Interviewer: Which surface of the target, a diguanylate cyclase from Pseudomonadota, does this nanobody cover?

The target sequence is MNRTEQFRLLAKYNEWMNLKLYEAAASLPAEARQAERGAFFGSLHGTLQHIVAADTIWLRRFGSHARFADVLADCTALPQPPSLQGEEMEFEAMRARRVFLDRQILQWTDALGEDDLDQTLQYRSMNGSPGSRPMDGLLLHFFNHQTHHRGQATTLLSQAGADVGATDLLILVADI

The starting nanobody, numbered sequentially rather than by an antibody scheme, is EVQLVESGGGLVQAGGSLRLSCVASGIGARLILMAWYRQPPGNERDWVATIYKDWIDYADSVKGRFTVSRDNAKNTLYLQMNSLEPEDTATYYCWDLLQSIWGQGTLVTVSS

The two are predicted to dock like this:
């Protein structure tokens, strides 16, 4: 499995997990999603909102590269999130945004070539500082960050009595 | 500036049908990620339905009775409402979830 195939697999895993997380979250009352639980971003809702904000920030950065400007045009048109906590979003609006982002990520990773992964991305951090990083390392960060915070979200869901189901990436890896 | 204008609201008897329209206008107007919300009298706005390409989702209270669709050539979002109940009485809004733009709303009144 080459690098582009690995990132396509991670994009499919990302969508598969997000559909399950949001289905489980939708089964809870709004008060349970919003309850302060002491998580890094406070609540289940805050955790999911952070992932959406971080993905939006990164997809806007990736879309600033000329190679991805067309495939990510709808992401770069999104407003910059005001903070790492993100803009306040009602749950169903956030769920709809998550579906949109996941399909953009799939379409973007389908367009990746191996040469694209050897490129450097120039970008600015939220405080305006310049960044310059290898593209493949940034994609690793992008998907690893989502999985990290989804781990926090699945814990919060389980504690609230919601069942997420299977979480293993292995399920999407072909049995040879 | 992109604007959203709803129409098609009115008074209808319970069991009746209405079709709401939401026309997007202005330079760069596109229907990408769109939703219908409604605000019953004296209550908060409630989510009704979302459409993004072939992905469509509905609130449990309207499943099987309401259908969202769009005509991209006309920049128009539709909400077909069948088997209307008095509890469906509300001002209905379309919302562009990517640009955070609301329409002005159209009032639907369902009488018993």
């Amino acid at each position: 499995m080459n690098r582009t195939e690995q990132f396509r697999l991670l994009a499919k895993y990302n969508e598969w997990m997000n559909l399950k997380l949001y289905e489980a979250a939708a089964s809870l009352p709004a008060e349970a999603r919003q309850a302060e639980r002491g998580a890094f971003f406070g609540s289940l809702h805050g955790t999911l909102q952070h992932i959406v904000a971080a993905d939006t920030i990164w997809l806007r950065r990736f879309g600033s590269h000329a190679r991805f400007a067309d495939v990510l045009a709808d992401c770069t048109a999104l407003p910059q999130p005001p903070s790492l906590q993100g803009e306040e979003m009602e749950f169903e609006a956030m769920r709809a945004r998550r579906v949109f982002l996941d399909r953009q990520i799939l379409q973007w990773t389908d367009a990746l070539g191996e040469d694209d992964l050897d490129q450097t991305l120039q970008y600015r951090s939220m405080n305006g500082s310049p960044g310059s990083r290898p593209m493949d390392g940034l994609l690793l960060h992008f998907f690893n960050h989502q999985t990290h915070h989804r781990g926090q979200a699945t814990t919060l869901l389980s504690q609230a009595g919601a069942d997420v189901g299977a979480t293993d990436l292995l399920i999407l890896v072909a049995d040879i | 500036e992109v604007q959203l204008v709803e129409s098609g609201g009115g008074l209808v008897q319970a069991g009746g049908s209405l079709r709401l329209s939401c026309v997007a206008s202005g330079i760069g107007a596109r229907l990408i990620l769109m939703a219908w919300y409604r605000q019953p009298p004296g209550n908060e706005r409630d989510w009704v339905a979302t459409i993004y390409k072939d992905w469509i989702d509905y609130a449990d209270s309207v499943k099987g009775r309401f259908t969202v669709s769009r005509d991209n050539a006309k920049n128009t979002l539709y909400l077909q409402m069948n088997s209307l109940e008095p509890e469906d009485t509300a001002t209905y809004y379309c919302w562009d979830l990517l640009q955070s733009i609301w329409g002005q709303g159209t009032l639907v009144t369902v009488s018993s």

Designer: A mostly helical patch, with the target's nonpolar L78, A93, A96, V99 and F100 among charged residues such as D74, E90 and R103. All three CDRs and some framework touch it. Every structure and outcome here is computed, and none is measured.

Interviewer: Each trial builds on the incumbent, the best design so far. How does L98V, in CDR3, fare?

Designer: It is a large predicted loss. Valine keeps leucine's contacts with the target's L78 and F100 and adds A77, while the binder's T50 gains the target's A96. These contacts don't explain the drop.

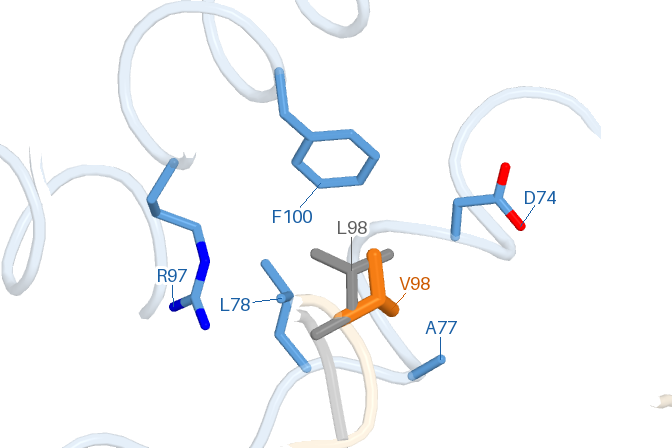
L98V beside the target's A77, L78 and F100, with the old side chain gray, the new one orange and target residues blue. Dashes in these pictures mark polar contacts in a single prediction; a bond that most other predictions lack is treated as absent in the text.

Interviewer: And L98F?

Designer: It ranks far lower. Phenylalanine meets the target's L78 and F100 just as leucine does, so its rigid ring may simply fit less comfortably.

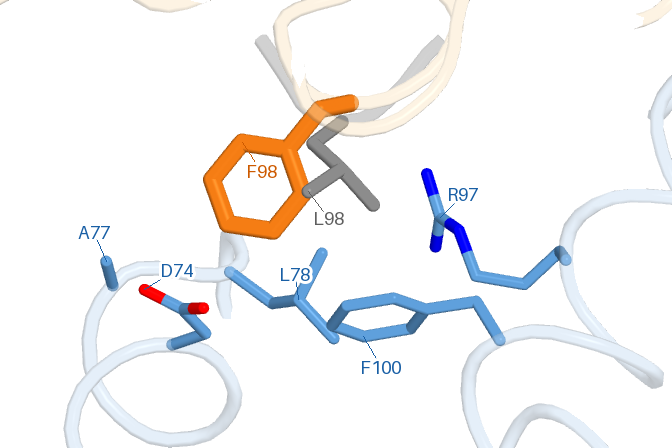
L98F with the target's A77, L78 and F100.

Interviewer: What about Y52A, in CDR2?

Designer: It scores far below the incumbent. Tyrosine lies against the target's F100 and R103 and hydrogen-bonds to Q104. With alanine, the binder has no reliable placement, suggesting that the ring helps anchor it.

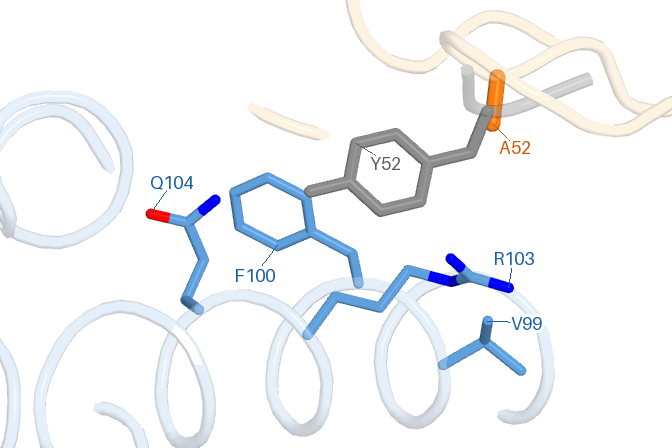
Y52A with the target's F100, R103 and Q104.

Interviewer: Next door, K53Q?

Designer: A predicted gain, and it is carried forward. Lysine only grazes the target's R103 and Q107, whereas glutamine hydrogen-bonds to R103. Removing a positive charge beside that arginine probably helps, even though the binder's Y52 loses its bond to the target's Q104.

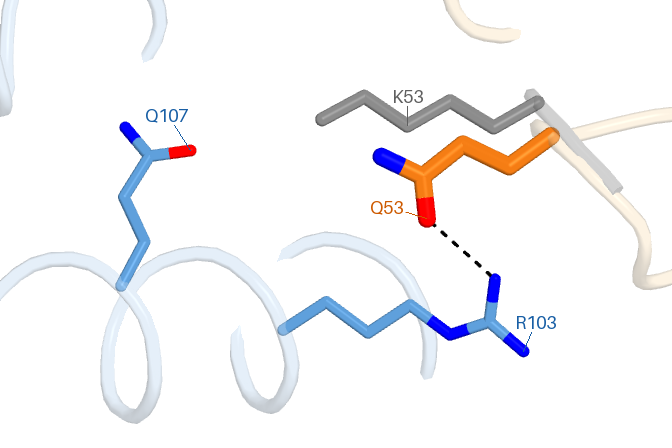
K53Q with the target's R103 and Q107.

Interviewer: What does W55F do in the same loop?

Designer: It is predicted to bind worse. Tryptophan covers the target's A96 and V99, while the smaller phenylalanine reaches only V99, presumably burying less nonpolar surface.

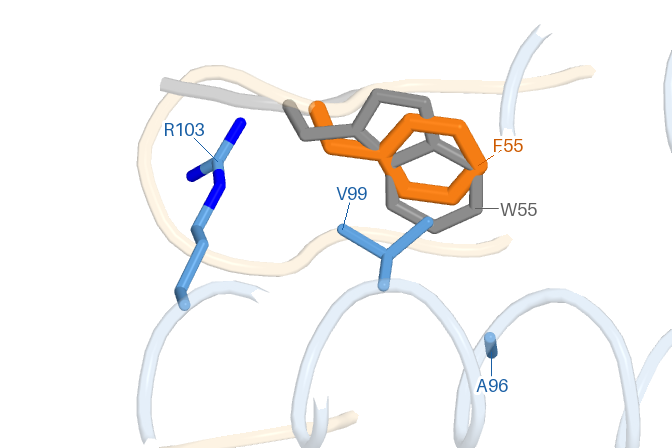
W55F with the target's A96 and V99.

Interviewer: How about Y52V?

Designer: That ranks far lower. Tyrosine here touches the target's V99, F100 and R103; valine trades R103 for A96. The binder's W55 loses A96, and its I32 gains the target's D74. Nonpolar contact alone seems a poor substitute for a ring lying along the arginine.

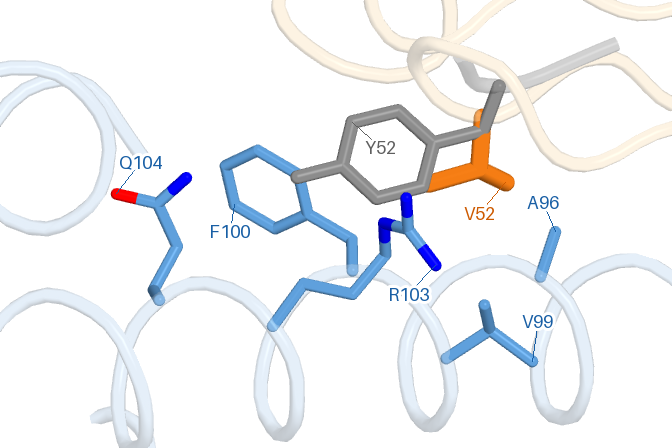
Y52V with the target's A96, V99, F100 and R103.

Interviewer: And Q53K/D54Q/W55L together?

Designer: A large predicted loss, with no dependable docking. The old residues supply a hydrogen bond and a salt bridge to the target's R103, plus cover for A96 and V99. The loop becomes more positive and loses a ring, but no single edit can be blamed.

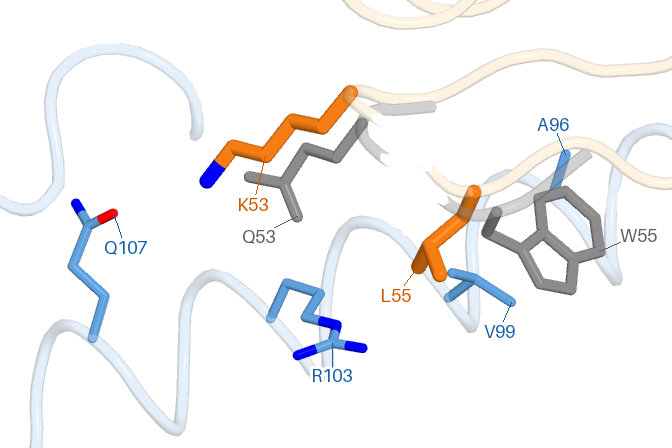
Q53K and W55L with the target's A96, V99, R103 and Q107.

Interviewer: In CDR1, what comes of I32Y?

Designer: It scores far below the incumbent. Tyrosine keeps isoleucine's contact with the target's F100, and also touches and hydrogen-bonds to D74. However, the binder's L98 comes off the target's L78, so the extra bulk may disturb neighboring packing.

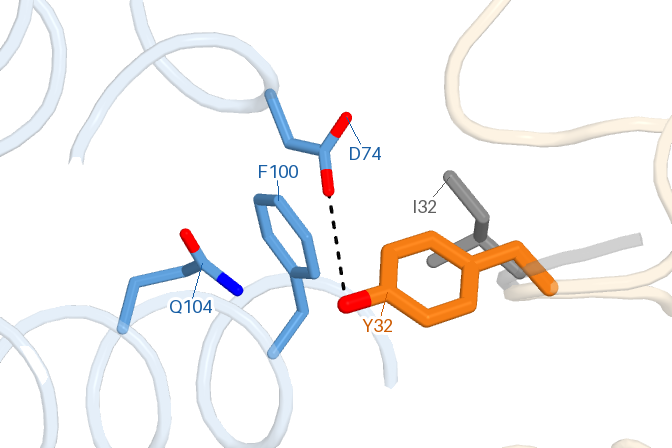
I32Y with the target's D74 and F100.

Interviewer: What about L33K/L97K/L98A, across CDR1 and CDR3?

Designer: It is predicted to bind far worse, and its placement is uncertain. In the incumbent, L33 meets the target's A96, L97 meets A93 and bonds through backbone to the target's R97, and L98 meets L78 and F100. Charges and a short side chain probably suit this greasy patch poorly, though their effects can't be separated.

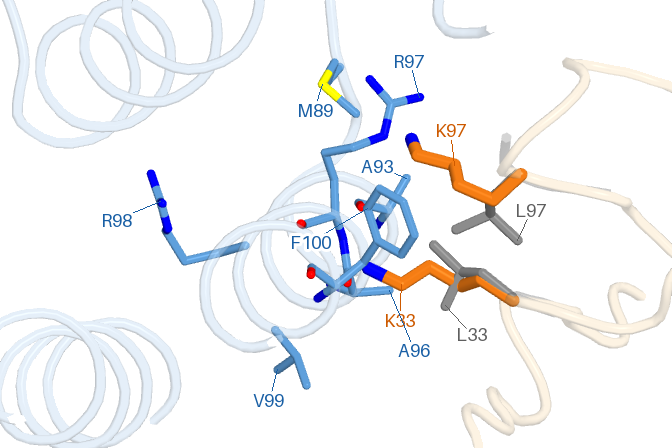
L33K and L97K, laid onto the earlier design's pose, with the target's A93, A96, R97 and F100.

Interviewer: And Y52G?

Designer: Another large predicted loss. Glycine makes no lasting contact where tyrosine touches the target's V99, F100 and R103. The binder's Q53, D57 and W95 also lose the target's R103, R95 and A93, respectively. Although the binder's Y37 gains a hydrogen bond to A93's backbone, the whole interface seems to shift without the ring.

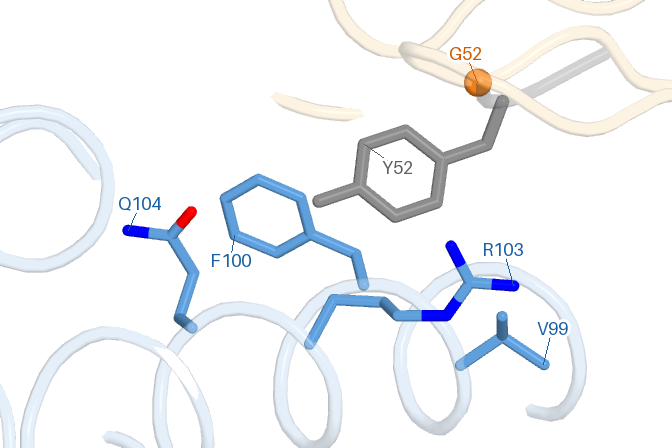
Y52G with the target's V99, F100 and R103.

Interviewer: How does L33Y fare?

Designer: It ranks far lower. Leucine rests on the target's small A96, and with tyrosine no trustworthy arrangement emerges. There may be too little room for a ring.

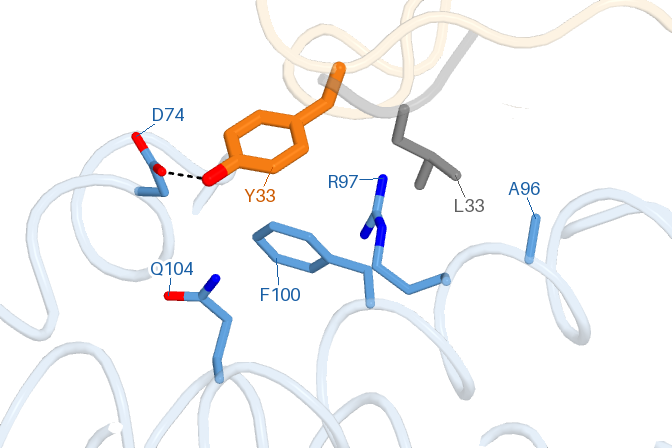
L33Y with the target's A96, R97 and F100.

Interviewer: Back in CDR3, L98I?

Designer: It scores about level, so the incumbent stays. Isoleucine keeps the target's L78 and F100 and adds A77, while the binder's Y52 regains its bond to the target's Q104. The swap seems tolerated, but extra contacts bring no clear advantage.

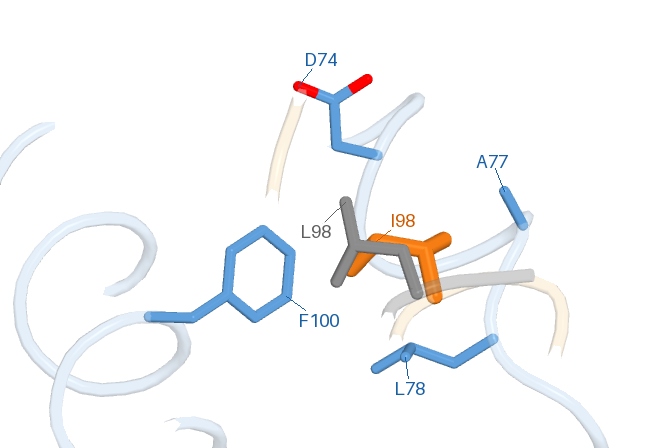
L98I with the target's A77, L78 and F100.

Interviewer: What about T50W/Y52W/W55I in CDR2?

Designer: It is predicted to bind far worse, without a convincing docked position. The binder's T50 only brushes the target's A96, while Y52 and W55 together cover the target's A96, V99, F100 and R103. Redistributing so much bulk may spoil that fit, but the individual effects are unresolved.

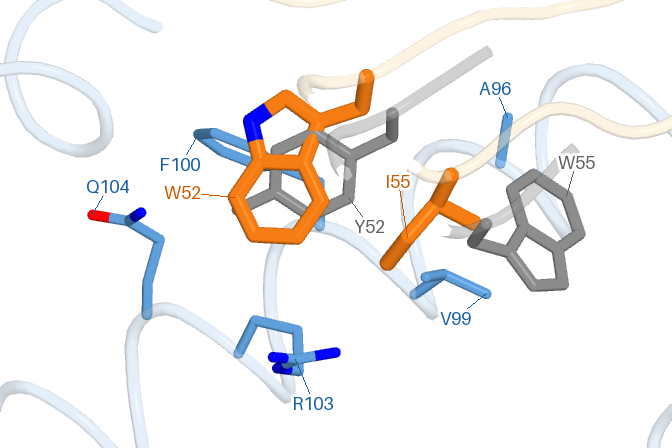
Y52W and W55I with the target's A96, V99, F100 and R103.

Interviewer: And L98V, now with Q53 in the binder?

Designer: This time it ranks higher and becomes the incumbent. Valine again adds the target's A77 to L78 and F100. The binder's I32 gains the target's D74, and Y52 exchanges contact with the target's V99 for the Q104 hydrogen bond. Only binder position 53 differs from the first trial, so the effect may depend on context; valine's own contacts don't explain the reversal.

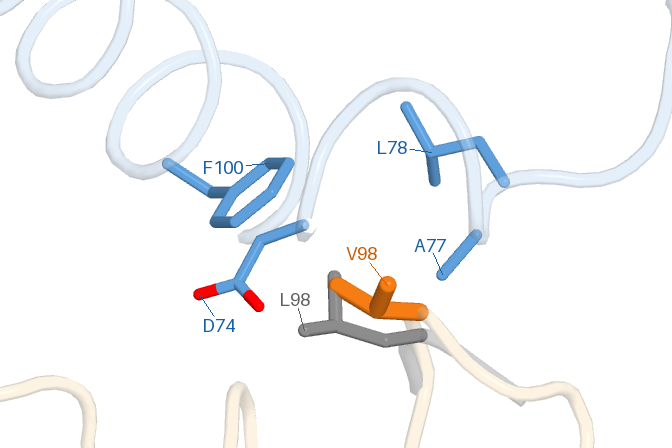
L98V with the target's D74, A77, L78 and F100.

Interviewer: What does Q53E/Q99R/S100M do, in CDR2 and CDR3?

Designer: It brings a predicted gain, and all three edits are kept. Glutamate turns the hydrogen bond with the target's R103 into a salt bridge. The binder's R99 skims the target's A77, where glutamine has no stable contact, and methionine settles against the target's P79, which serine hardly reaches. Charge pairing and nonpolar contact are both plausible contributors, but neither is isolated.

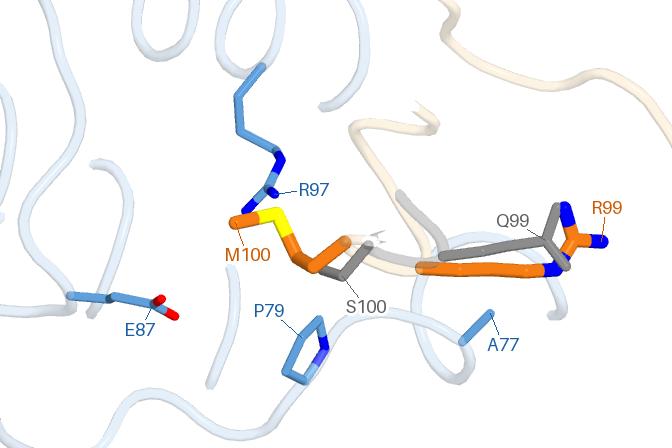
Q99R and S100M with the target's A77, P79 and E87.

Interviewer: And Y52W on its own?

Designer: It scores far below the incumbent. Tryptophan keeps the target's F100 and R103 but lacks the Q104 bond, and the binder's E53 loses its salt bridge. The binder's M100 gains the target's E87, while D57 pairs with the target's R95 but approaches the like-charged E92. The larger ring probably unsettles the loop.

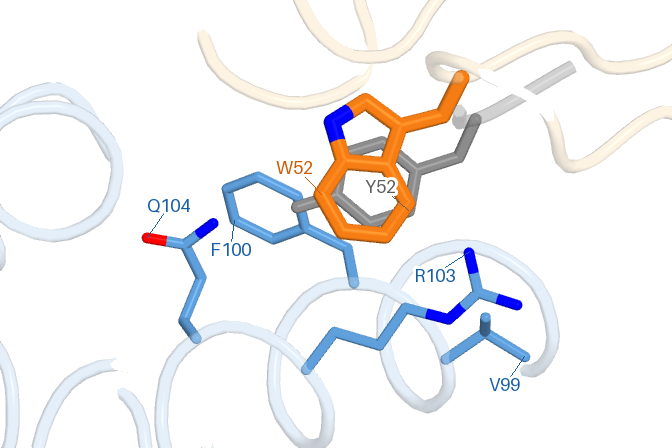
Y52W with the target's F100, R103 and Q104.

Interviewer: Which design is best overall?

Designer: The one carrying K53E/L98V/Q99R/S100M relative to the start. It is predicted to bind far better than the starting nanobody, with a confidently modelled interface.

Its sequence is EVQLVESGGGLVQAGGSLRLSCVASGIGARLILMAWYRQPPGNERDWVATIYEDWIDYADSVKGRFTVSRDNAKNTLYLQMNSLEPEDTATYYCWDLVRMIWGQGTLVTVSS

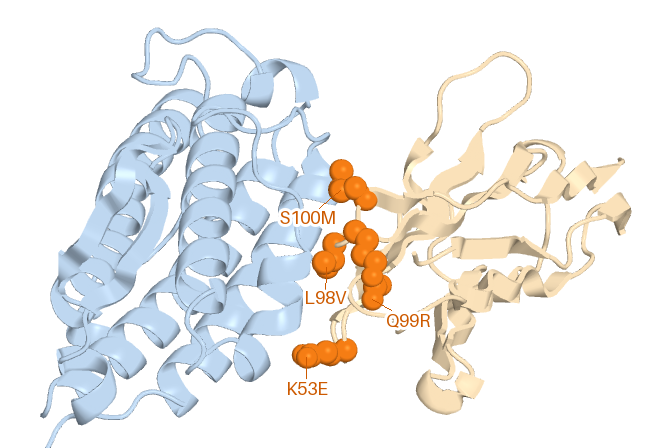
The whole final complex, with the target pale blue, the binder pale orange and side chains that differ from the start as orange spheres.

Interviewer: So what does this target want from a binder?

Designer: The predictions favor close nonpolar coverage of its helical face. Tyrosine at binder position 52 suits the target's F100 and R103 better than every replacement tried, and tryptophan at 55 spans the target's A96 and V99. Aliphatic side chains at binder positions 32, 33 and 98 surround the target's F100, with valine favored at 98 only once lysine 53 is gone. The binder's W95 and L97 cover the target's A93, and its M100 reaches the target's P79.

Around that core, the predictions favor complementary polar groups: the binder's E53 and D54 for the target's R103, its R30 for the target's D74, and its Y37 for the target's E90. They argue against lysine at binder position 53, aromatic rings at 32, 33 or 98, shrinking 55, and either shrinking or enlarging 52.